Mutations in an antibody Fv modelled against a SUI1 domain-containing protein

The site on this target poses a problem of mixed chemistry. Its helices and loops set nonpolar leucine, methionine and proline side chains beside histidines and charges of both signs. A binder has to cover the nonpolar patches while offering partners to the polar groups it takes out of water. The target is a SUI1 domain-containing protein from an unclassified Elusimicrobiota bacterium, and the sequence may be just one domain of it.

Target sequence: MVDTKDPDGGTHGTPRQPQPVRLAFQRGARGSGVTRLEGLVMHPTHKDLMLGKLKKQLGCGGALKNGTFEFQGDHRDKLGQIMHADGYRVKRIGG

Starting antibody Fv: VH: EVQLVESGGGLVQPGGSLRLSCAASGYIYRFIPMHWVRQAPGKGLEWVGYNIQGLGVTNYNEKFKGRFTISSDKSKNTAYLQMNSLRAEDTAVYYCSRDLGEYGLEYWGQGTLVTVSS VL: DIQMTQSPSSLSASVGDRVTITCRASQAIGNYLAWYQQKPGKAPKLLIYSASSLETGVPSRFSGSGSGTDFTLTISSLQPEDFATYYCQEYKGLPYTFGQGTKVEIK

A model of the two together, with the target as the first chain:
Amino acid sequence: MVDTKDPDGGTHGTPRQPQPVRLAFQRGARGSGVTRLEGLVMHPTHKDLMLGKLKKQLGCGGALKNGTFEFQGDHRDKLGQIMHADGYRVKRIGG
Amino acid sequence: EVQLVESGGGLVQPGGSLRLSCAASGYIYRFIPMHWVRQAPGKGLEWVGYNIQGLGVTNYNEKFKGRFTISSDKSKNTAYLQMNSLRAEDTAVYYCSRDLGEYGLEYWGQGTLVTVSS
Amino acid sequence: DIQMTQSPSSLSASVGDRVTITCRASQAIGNYLAWYQQKPGKAPKLLIYSASSLETGVPSRFSGSGSGTDFTLTISSLQPEDFATYYCQEYKGLPYTFGQGTKVEIK
Repeated sequence: MVDTKDPDGGTHGTPRQPQPVRLAFQRGARGSGVTRLEGLVMHPTHKDLMLGKLKKQLGCGGALKNGTFEFQGDHRDKLGQIMHADGYRVKRIGG
Repeated sequence: EVQLVESGGGLVQPGGSLRLSCAASGYIYRFIPMHWVRQAPGKGLEWVGYNIQGLGVTNYNEKFKGRFTISSDKSKNTAYLQMNSLRAEDTAVYYCSRDLGEYGLEYWGQGTLVTVSS
Repeated sequence: DIQMTQSPSSLSASVGDRVTITCRASQAIGNYLAWYQQKPGKAPKLLIYSASSLETGVPSRFSGSGSGTDFTLTISSLQPEDFATYYCQEYKGLPYTFGQGTKVEIK
């Protein structure tokens, strides 16, 4: 699959972030699962604040483990939209 | 290109007020902190505080709490530093700067001079 | 609050010299340490972040080392454009604090 650049040539405000943030869904037992947001470059204190906000926006439980966000349920679409609206590149992985 | 431009500095009498502005361009200012840092003439750098607009968070160096208020206007991509009850020791160049977390204060404006003198 | 003690306060050096500036934190800050260069009338410029990572566009003669409480900025071969004041800064916890600065002057 070919990586594509932002069509506007990168004029949109994007946080300094060497690689796209990565979204994955890790399936659990009996149809449960966890959405993972990986690779966000951000101070740990700000990640804690962001976790609180995202749990509220997604209406779910969540945790921060080793710099990776986890949210109960499949929230890849909405979380991807949230991150993209703030200028992050988003790459889906796994599934 | 990220650019930060401060404005609103000038001469003010002790006890007076000023509002400084930091206009940001080339970047969406939401989850990225906007800091205020000051430097008195011939002195070192002093952190004033920051605002993270997208998280609704403002943090201050306790030294300034109560006299200075940091805020922002999402529609104008602008941060503000409201300074009240100014004193001679508040004379400084005031910078806005942007924190990318693990990268320190990567972008700086040119600064705006505030002089508090009778 | 974390106190950052920088030394020396000033130094005189010649072009080509190896220059070392140290910074000590009053408590452990991991690698949340940055170094800045500032020339008169200009905003500070980020040189080093995460204690040892070189910011884009900064010459390789600049290097940072250390972790925890003791940190060093080294200029391996001083150039004419390196005469400036240098600041360390911790960003581990709030409030963020700077060292008092080290002025590097021509001998």

Every structure and outcome here comes from a prediction model, and no binding was measured. Residues are numbered sequentially along each chain, without an antibody numbering scheme. Each variant is made from, and compared with, the best design so far, called the parent.

1. Light-chain Tyr32Thr gives a poorer predicted binder. In the parent, this CDR-L1 tyrosine lies against target His43 and Pro44, where a loop enters a helix. With threonine, the model cannot place the antibody with confidence. A broad aromatic ring suits the faces of histidine and proline, and a short branched side chain probably cannot cover them. The starting design remains the parent.

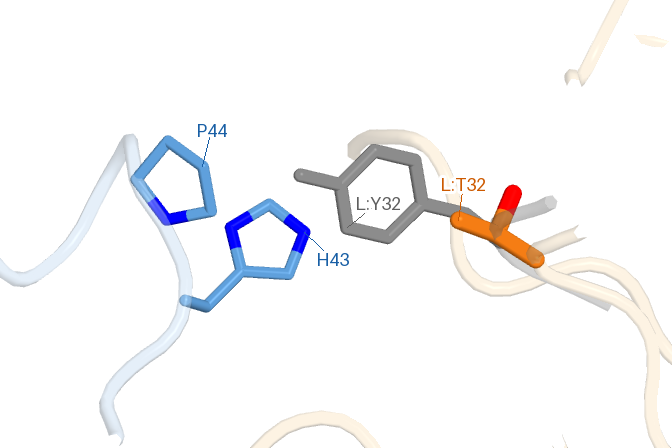
Light-chain Tyr32Thr beside target His43 and Pro44, with the old side chain in gray, the new one in orange and target residues in blue. Here and below, any dashes link polar atoms that lie close in one sampled model; the text follows the consensus of the predictions, so the two can differ.

2. Heavy-chain Glu106Leu is predicted to be tolerated, with little change either way. The CDR-H3 glutamate forms a salt bridge with target Arg16, whereas leucine only grazes the arginine and the antibody shifts position. This ion pair appears dispensable, perhaps because the parent also pairs Arg16 with light-chain Glu55. The mutation is not kept.

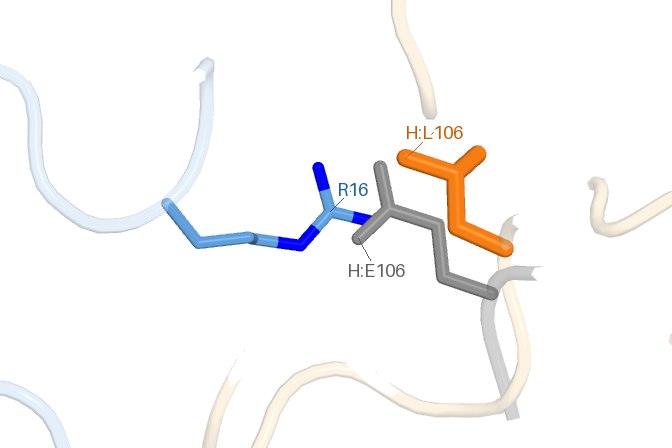
Heavy-chain Glu106Leu beside target Arg16.

3. Heavy-chain Arg30Thr is computed to be favorable. The CDR-H1 arginine makes a salt bridge with target Asp86, at the end of a helix. Threonine instead hydrogen-bonds to Asp86 through both its side chain and its backbone. A likely explanation is that a short hydroxyl side chain lets the loop settle closely around the aspartate, without the cost of immobilizing a long, flexible arginine. This variant becomes the parent.

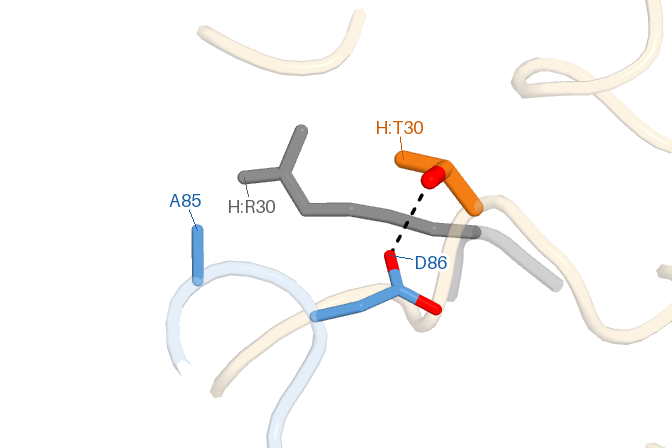
Heavy-chain Arg30Thr with target Ala85 and Asp86.

4. With heavy-chain Pro33Gly, the antibody is much less likely to bind, by the model. The CDR-H1 proline rests against target His46 in the parent, and the variant has no reliable docked arrangement. Glycine removes the ring that meets the histidine and also frees the backbone, either of which could explain the damage. Pro33 stays.

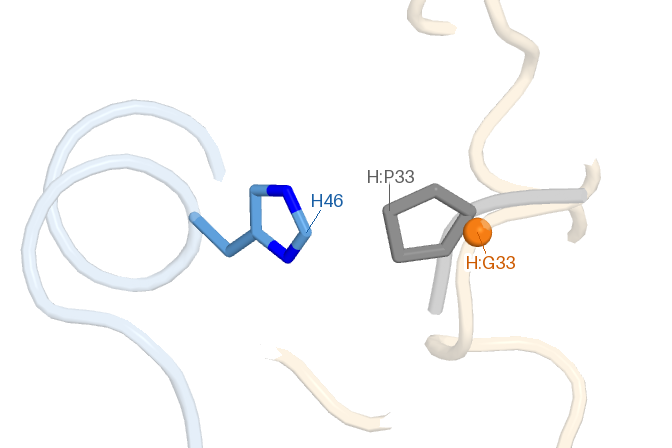
Heavy-chain Pro33Gly next to target His46.

5. Heavy-chain Tyr50His together with light-chain Glu55Trp is predicted to be severely damaging. In the parent, heavy-chain Tyr50 in CDR-H2 both touches and hydrogen-bonds to target His46, while light-chain Glu55 in CDR-L2 pairs with target Arg16. The model finds no convincing complex for the variant. Histidine lacks the reach of the tyrosine hydroxyl, and tryptophan replaces a complementary charge with bulk, but their effects cannot be separated. Neither is kept.

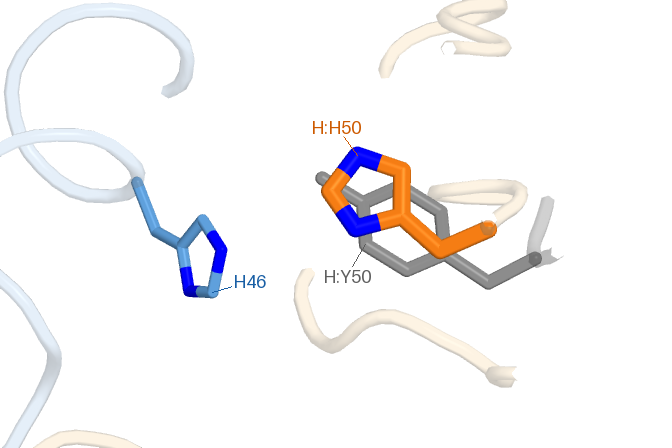
Heavy-chain Tyr50His next to target His46.

6. Heavy-chain Gly54His with light-chain Glu55Asp makes a far poorer predicted binder. The CDR-H2 glycine only brushes target Lys53, while the histidine makes a backbone hydrogen bond to it, and the light-chain aspartate preserves the salt bridge with target Arg16. However, the antibody moves, and heavy-chain Tyr27 loses its hydrogen bond to the backbone of target Ala85 and its contact with Asp86. Sound local contacts may thus come with a worse overall fit, though which mutation is responsible is unknown. The parent is unchanged.

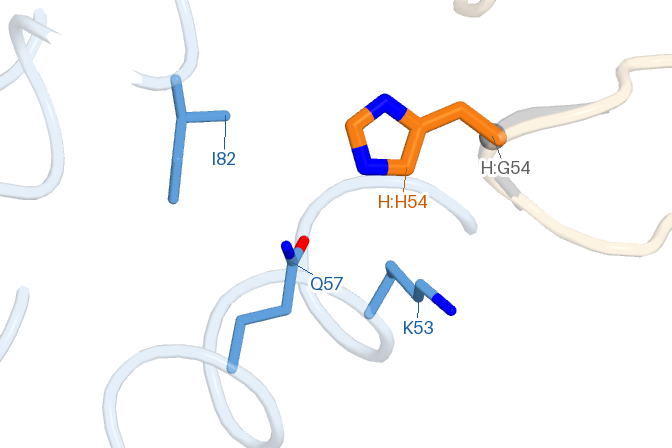
Heavy-chain Gly54His with target Lys53, Gln57 and Ile82.

7. Heavy-chain Val57Phe plus Gly101Asp is computed to be roughly neutral. The CDR-H2 phenylalanine contacts target Leu49, as valine does. In CDR-H3, where glycine scarcely reaches target Val41 and Met42, aspartate lies against Met42 and His43 and hydrogen-bonds to the His43 backbone and to His46. Heavy-chain Tyr29 also gains contact with target Pro15. The new bonds may merely repay the cost of taking a carboxylate out of water, or the two mutations may offset each other. They are not carried forward.

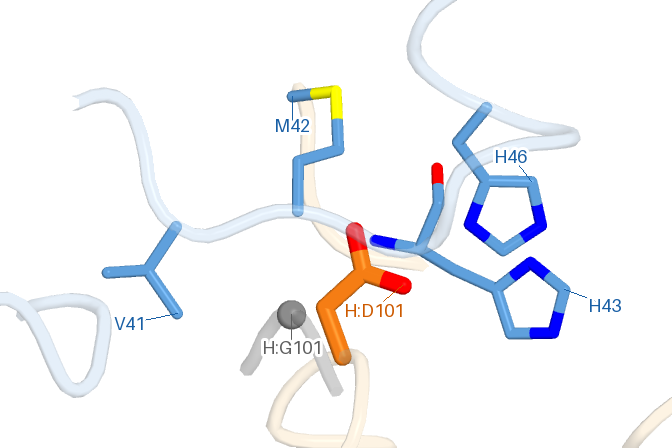
Heavy-chain Gly101Asp with target Val41, Met42, His43 and His46.

8. Combining heavy-chain Leu100Phe with light-chain Tyr32Asp is computed to be highly unfavorable. The parent's CDR-H3 leucine lies along target Arg16, and its light-chain tyrosine covers target His43 and Pro44. The variant cannot be docked with any certainty. Loss of the tyrosine ring is a plausible cause, given variant 1, but the phenylalanine may contribute too. Both mutations are dropped.

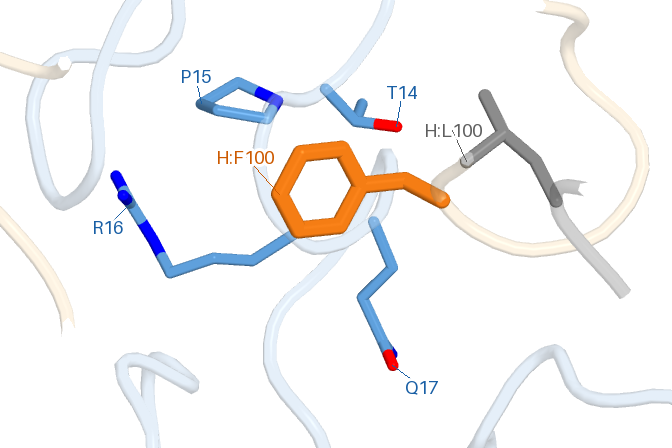
Heavy-chain Leu100Phe near target Thr14, Pro15, Arg16 and Gln17.

9. Heavy-chain Phe31Tyr leaves the antibody less likely to bind, by the model. The CDR-H1 phenylalanine sits against target Met50, Ile82 and Asp86, with a backbone hydrogen bond to Asp86. Tyrosine keeps Met50, reaches Met42 and hydrogen-bonds to Lys53 and Asp86, but leaves Ile82. Heavy-chain Tyr29 and Ile32 pick up target Pro15, while heavy-chain Thr30 loses its backbone bond to Asp86. The added hydroxyl seems to draw the ring out of its nonpolar seat and disturb the loop. Phe31 is retained.

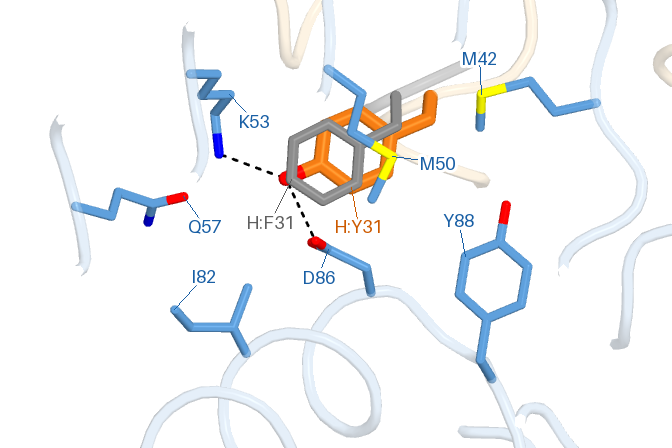
Heavy-chain Phe31Tyr among target Met42, Met50, Lys53, Ile82 and Asp86.

10. For heavy-chain Leu55Arg, the prediction is strongly unfavorable. This CDR-H2 leucine nestles against Leu49, Met50 and Lys53 on one face of a target helix, and with arginine the model settles on no trustworthy binding mode. A positive charge is probably ill suited to a nonpolar patch bordered by lysine. The parent keeps its leucine.

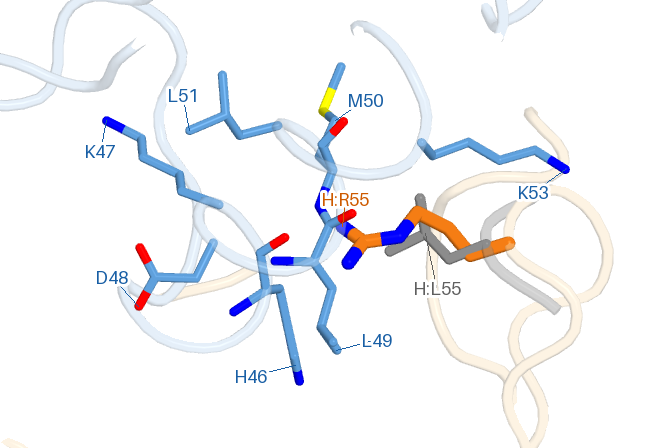
Heavy-chain Leu55Arg, with the variant laid onto the parent's pose, near target Leu49, Met50 and Lys53.

11. Heavy-chain Pro33Thr produces a much poorer predicted binder. The proline again gives up its place against target His46, and the position of the antibody becomes uncertain. Since threonine fares as badly as glycine, simply having a side chain here is not enough. The shape of the proline ring, or its restraint on the backbone, appears to matter, and it stays.

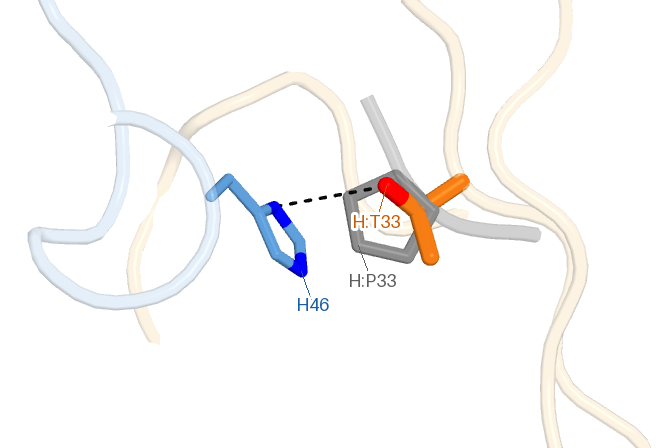
Heavy-chain Pro33Thr next to target His46.

12. Heavy-chain Gly54Ala paired with light-chain Tyr91Thr is predicted to be damaging. Alanine, like glycine, makes only marginal contact with target Lys53, and the CDR-L3 threonine keeps the backbone hydrogen bond that tyrosine makes to target His43. Elsewhere, heavy-chain Tyr27 loses its bond to the backbone of target Ala85, and heavy-chain Tyr29 gains one to that of Gly87. These contacts do not clearly explain the decline, and neither mutation is kept.

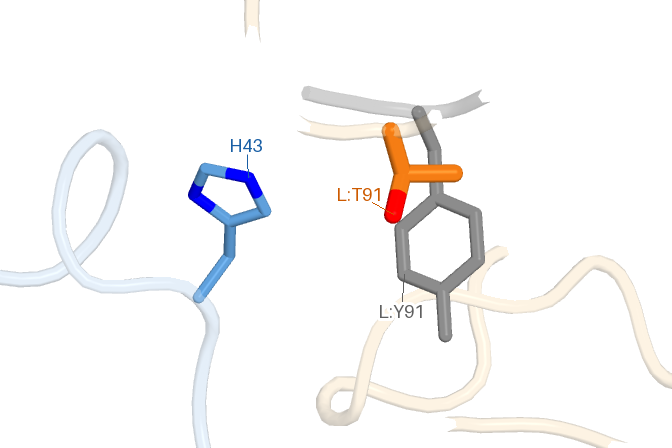
Light-chain Tyr91Thr beside target His43.

13. Light-chain Tyr49Leu is computed to be unfavorable. This framework tyrosine has no consistent contact with the target, and leucine only skims target Arg16. The larger changes are in the heavy chain, where Leu100 and Gly101 gain contacts with target Pro15 and Met42 respectively. Around target Asp86, heavy-chain Thr30 moves in while Tyr27 and Tyr29 lose contact. The light-chain tyrosine may act indirectly by supporting the neighboring CDR-H3, and it is retained.

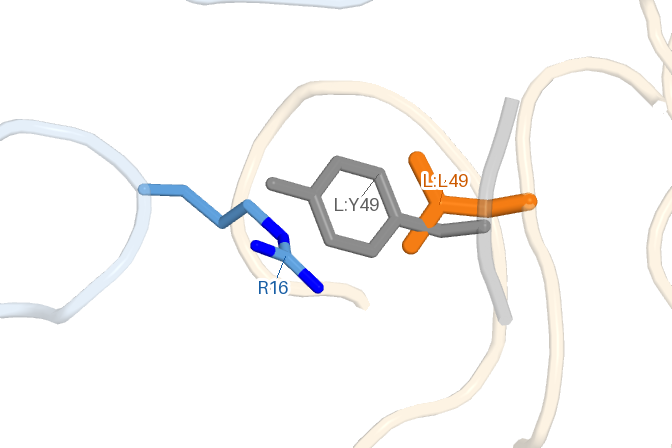
Light-chain Tyr49Leu near target Arg16.

14. Light-chain Tyr32His makes binding less likely, by the model. Histidine only just reaches target His43 and Pro44, which tyrosine covers. Heavy-chain Glu102 gains contact with Pro44, but heavy-chain Tyr27 and Tyr29 come away from target Asp86. Taken with the threonine variant, this suggests that the position needs a large ring and that a smaller, more polar one falls short. Tyr32 stays.

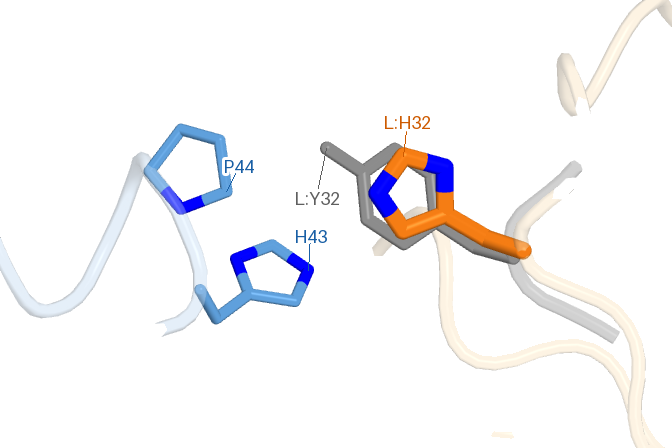
Light-chain Tyr32His beside target His43 and Pro44.

15. Heavy-chain Thr30His yields a poorer predicted binder. Histidine still hydrogen-bonds to target Asp86, but the backbone bond seen with threonine is gone. Heavy-chain Tyr27 and Tyr29 gain contacts with target Thr14 and Pro15, while Tyr27 loses its bond to target Ala85 and heavy-chain Tyr50 loses close contact with target His46. As with arginine, a larger side chain seems to keep the backbone from engaging the aspartate. Thr30 is kept.

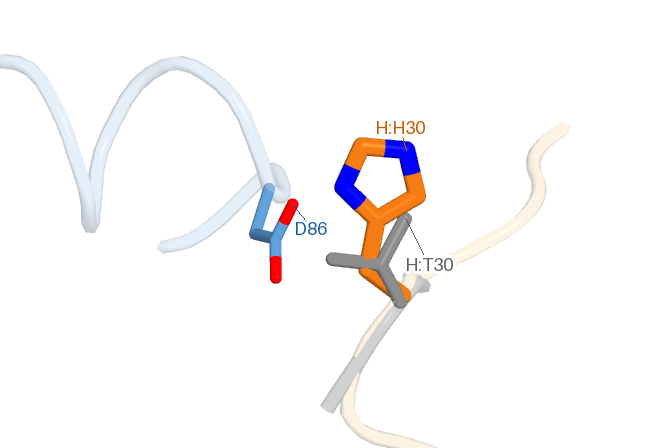
Heavy-chain Thr30His beside target Asp86.

16. Heavy-chain Tyr27His with Ile32Gln is predicted to be highly advantageous. Both lie in CDR-H1. The tyrosine bonds to the backbone of target Ala85 and touches Asp86 and Gly87, whereas histidine has no lasting contact. The isoleucine is only loosely near target Met42 and Tyr88, whereas glutamine hydrogen-bonds to Tyr88 and to the backbone of Val41. An amide can both donate and accept hydrogen bonds, so it plausibly satisfies groups that isoleucine cannot, although neither mutation is tested alone. The result also suggests that the Tyr27 contacts lost in earlier variants are not essential. Both mutations enter the new parent.

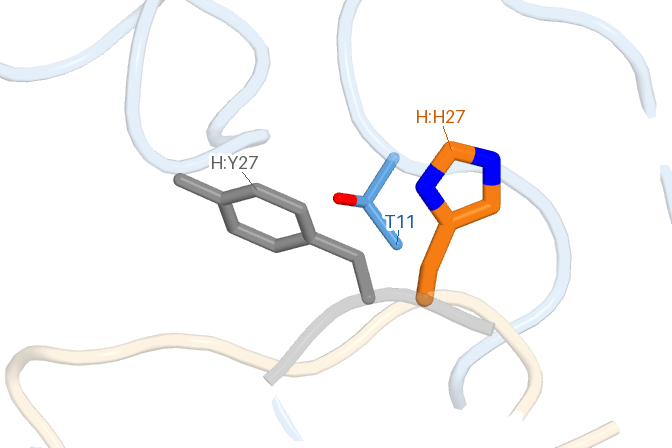
Heavy-chain Tyr27His near target Thr11, with the old binder laid onto the new pose.

17. Heavy-chain Leu100Glu gives a better predicted binder. Like leucine, glutamate lies along target Arg16, but it adds a salt bridge. Heavy-chain Glu106 and light-chain Glu55 lose their own salt bridges to that arginine, while heavy-chain His27 now hydrogen-bonds to it and to the backbone of target Asp86. The gain therefore seems to come from a better-placed acid and the rearrangement around it. This variant becomes the parent.

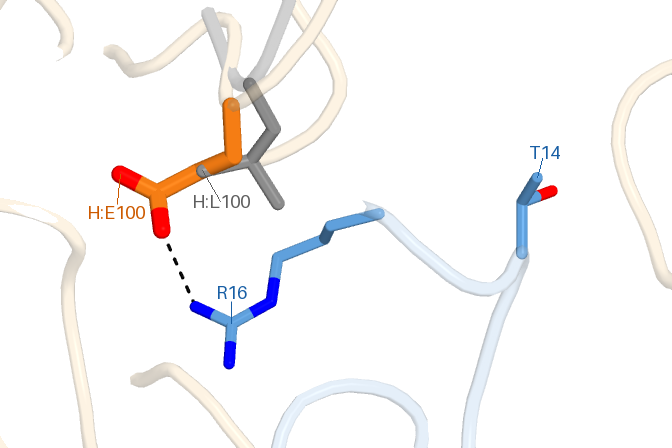
Heavy-chain Leu100Glu with target Thr14 and Arg16.

18. Heavy-chain Ile52Val is computed to be unfavorable. The CDR-H2 isoleucine touches target His46, while valine, one carbon smaller, makes no persistent contact. Heavy-chain Gly54 gains a backbone hydrogen bond to target Lys53, and heavy-chain Thr30 sits less snugly against target Asp86. The extra reach of isoleucine appears necessary to enclose the histidine, so it is retained.

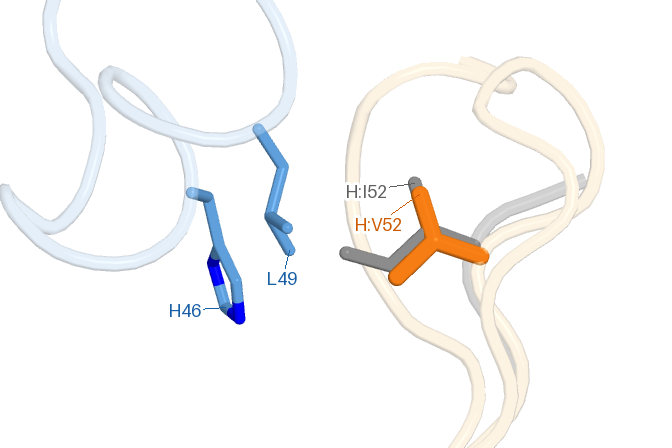
Heavy-chain Ile52Val with target His46 and Leu49.

The best design overall is variant 17, which carries heavy-chain Tyr27His, Arg30Thr, Ile32Gln and Leu100Glu with an unchanged light chain. It is a far better predicted binder than the starting antibody, and its interface is modelled with confidence.

Final antibody Fv: VH: EVQLVESGGGLVQPGGSLRLSCAASGHIYTFQPMHWVRQAPGKGLEWVGYNIQGLGVTNYNEKFKGRFTISSDKSKNTAYLQMNSLRAEDTAVYYCSRDEGEYGLEYWGQGTLVTVSS VL: DIQMTQSPSSLSASVGDRVTITCRASQAIGNYLAWYQQKPGKAPKLLIYSASSLETGVPSRFSGSGSGTDFTLTISSLQPEDFATYYCQEYKGLPYTFGQGTKVEIK

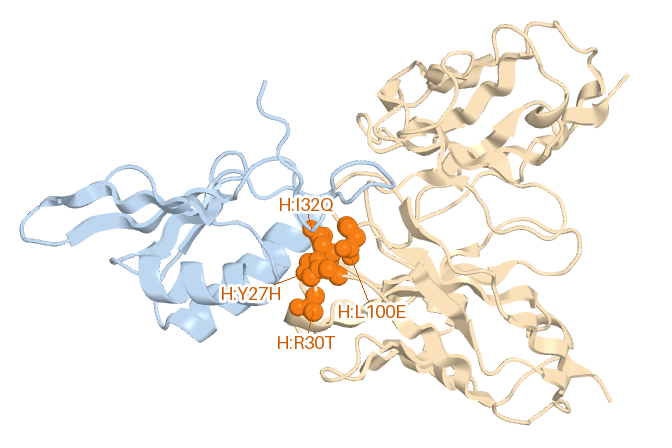
The whole final complex, with the target in pale blue, the antibody in pale orange and the side chains that differ from the start as orange spheres.

The predictions favor close nonpolar cover for the target's helices. Target His46 is best enclosed by heavy-chain Pro33 and Ile52, with Tyr50 supplying a hydrogen bond. The surface formed by target Leu49, Met50 and Ile82 suits heavy-chain Leu55 and Phe31, and target His43 and Pro44 suit the large ring of light-chain Tyr32.

For the polar groups, the predictions favor placement over sheer number of bonds. Target Asp86 prefers a small hydroxyl side chain at heavy-chain position 30, with the loop backbone close by, and target Arg16 prefers an acid at heavy-chain position 100. Heavy-chain Gln32 serves target Tyr88 and the Val41 backbone, though its benefit is established only alongside heavy-chain His27.

The predictions argue against replacing heavy-chain Pro33, shrinking heavy-chain Ile52 or light-chain Tyr32, enlarging heavy-chain Thr30, and adding a hydroxyl to heavy-chain Phe31 or a positive charge at heavy-chain position 55. They also favor keeping light-chain Tyr49, even though it makes no steady contact with the target.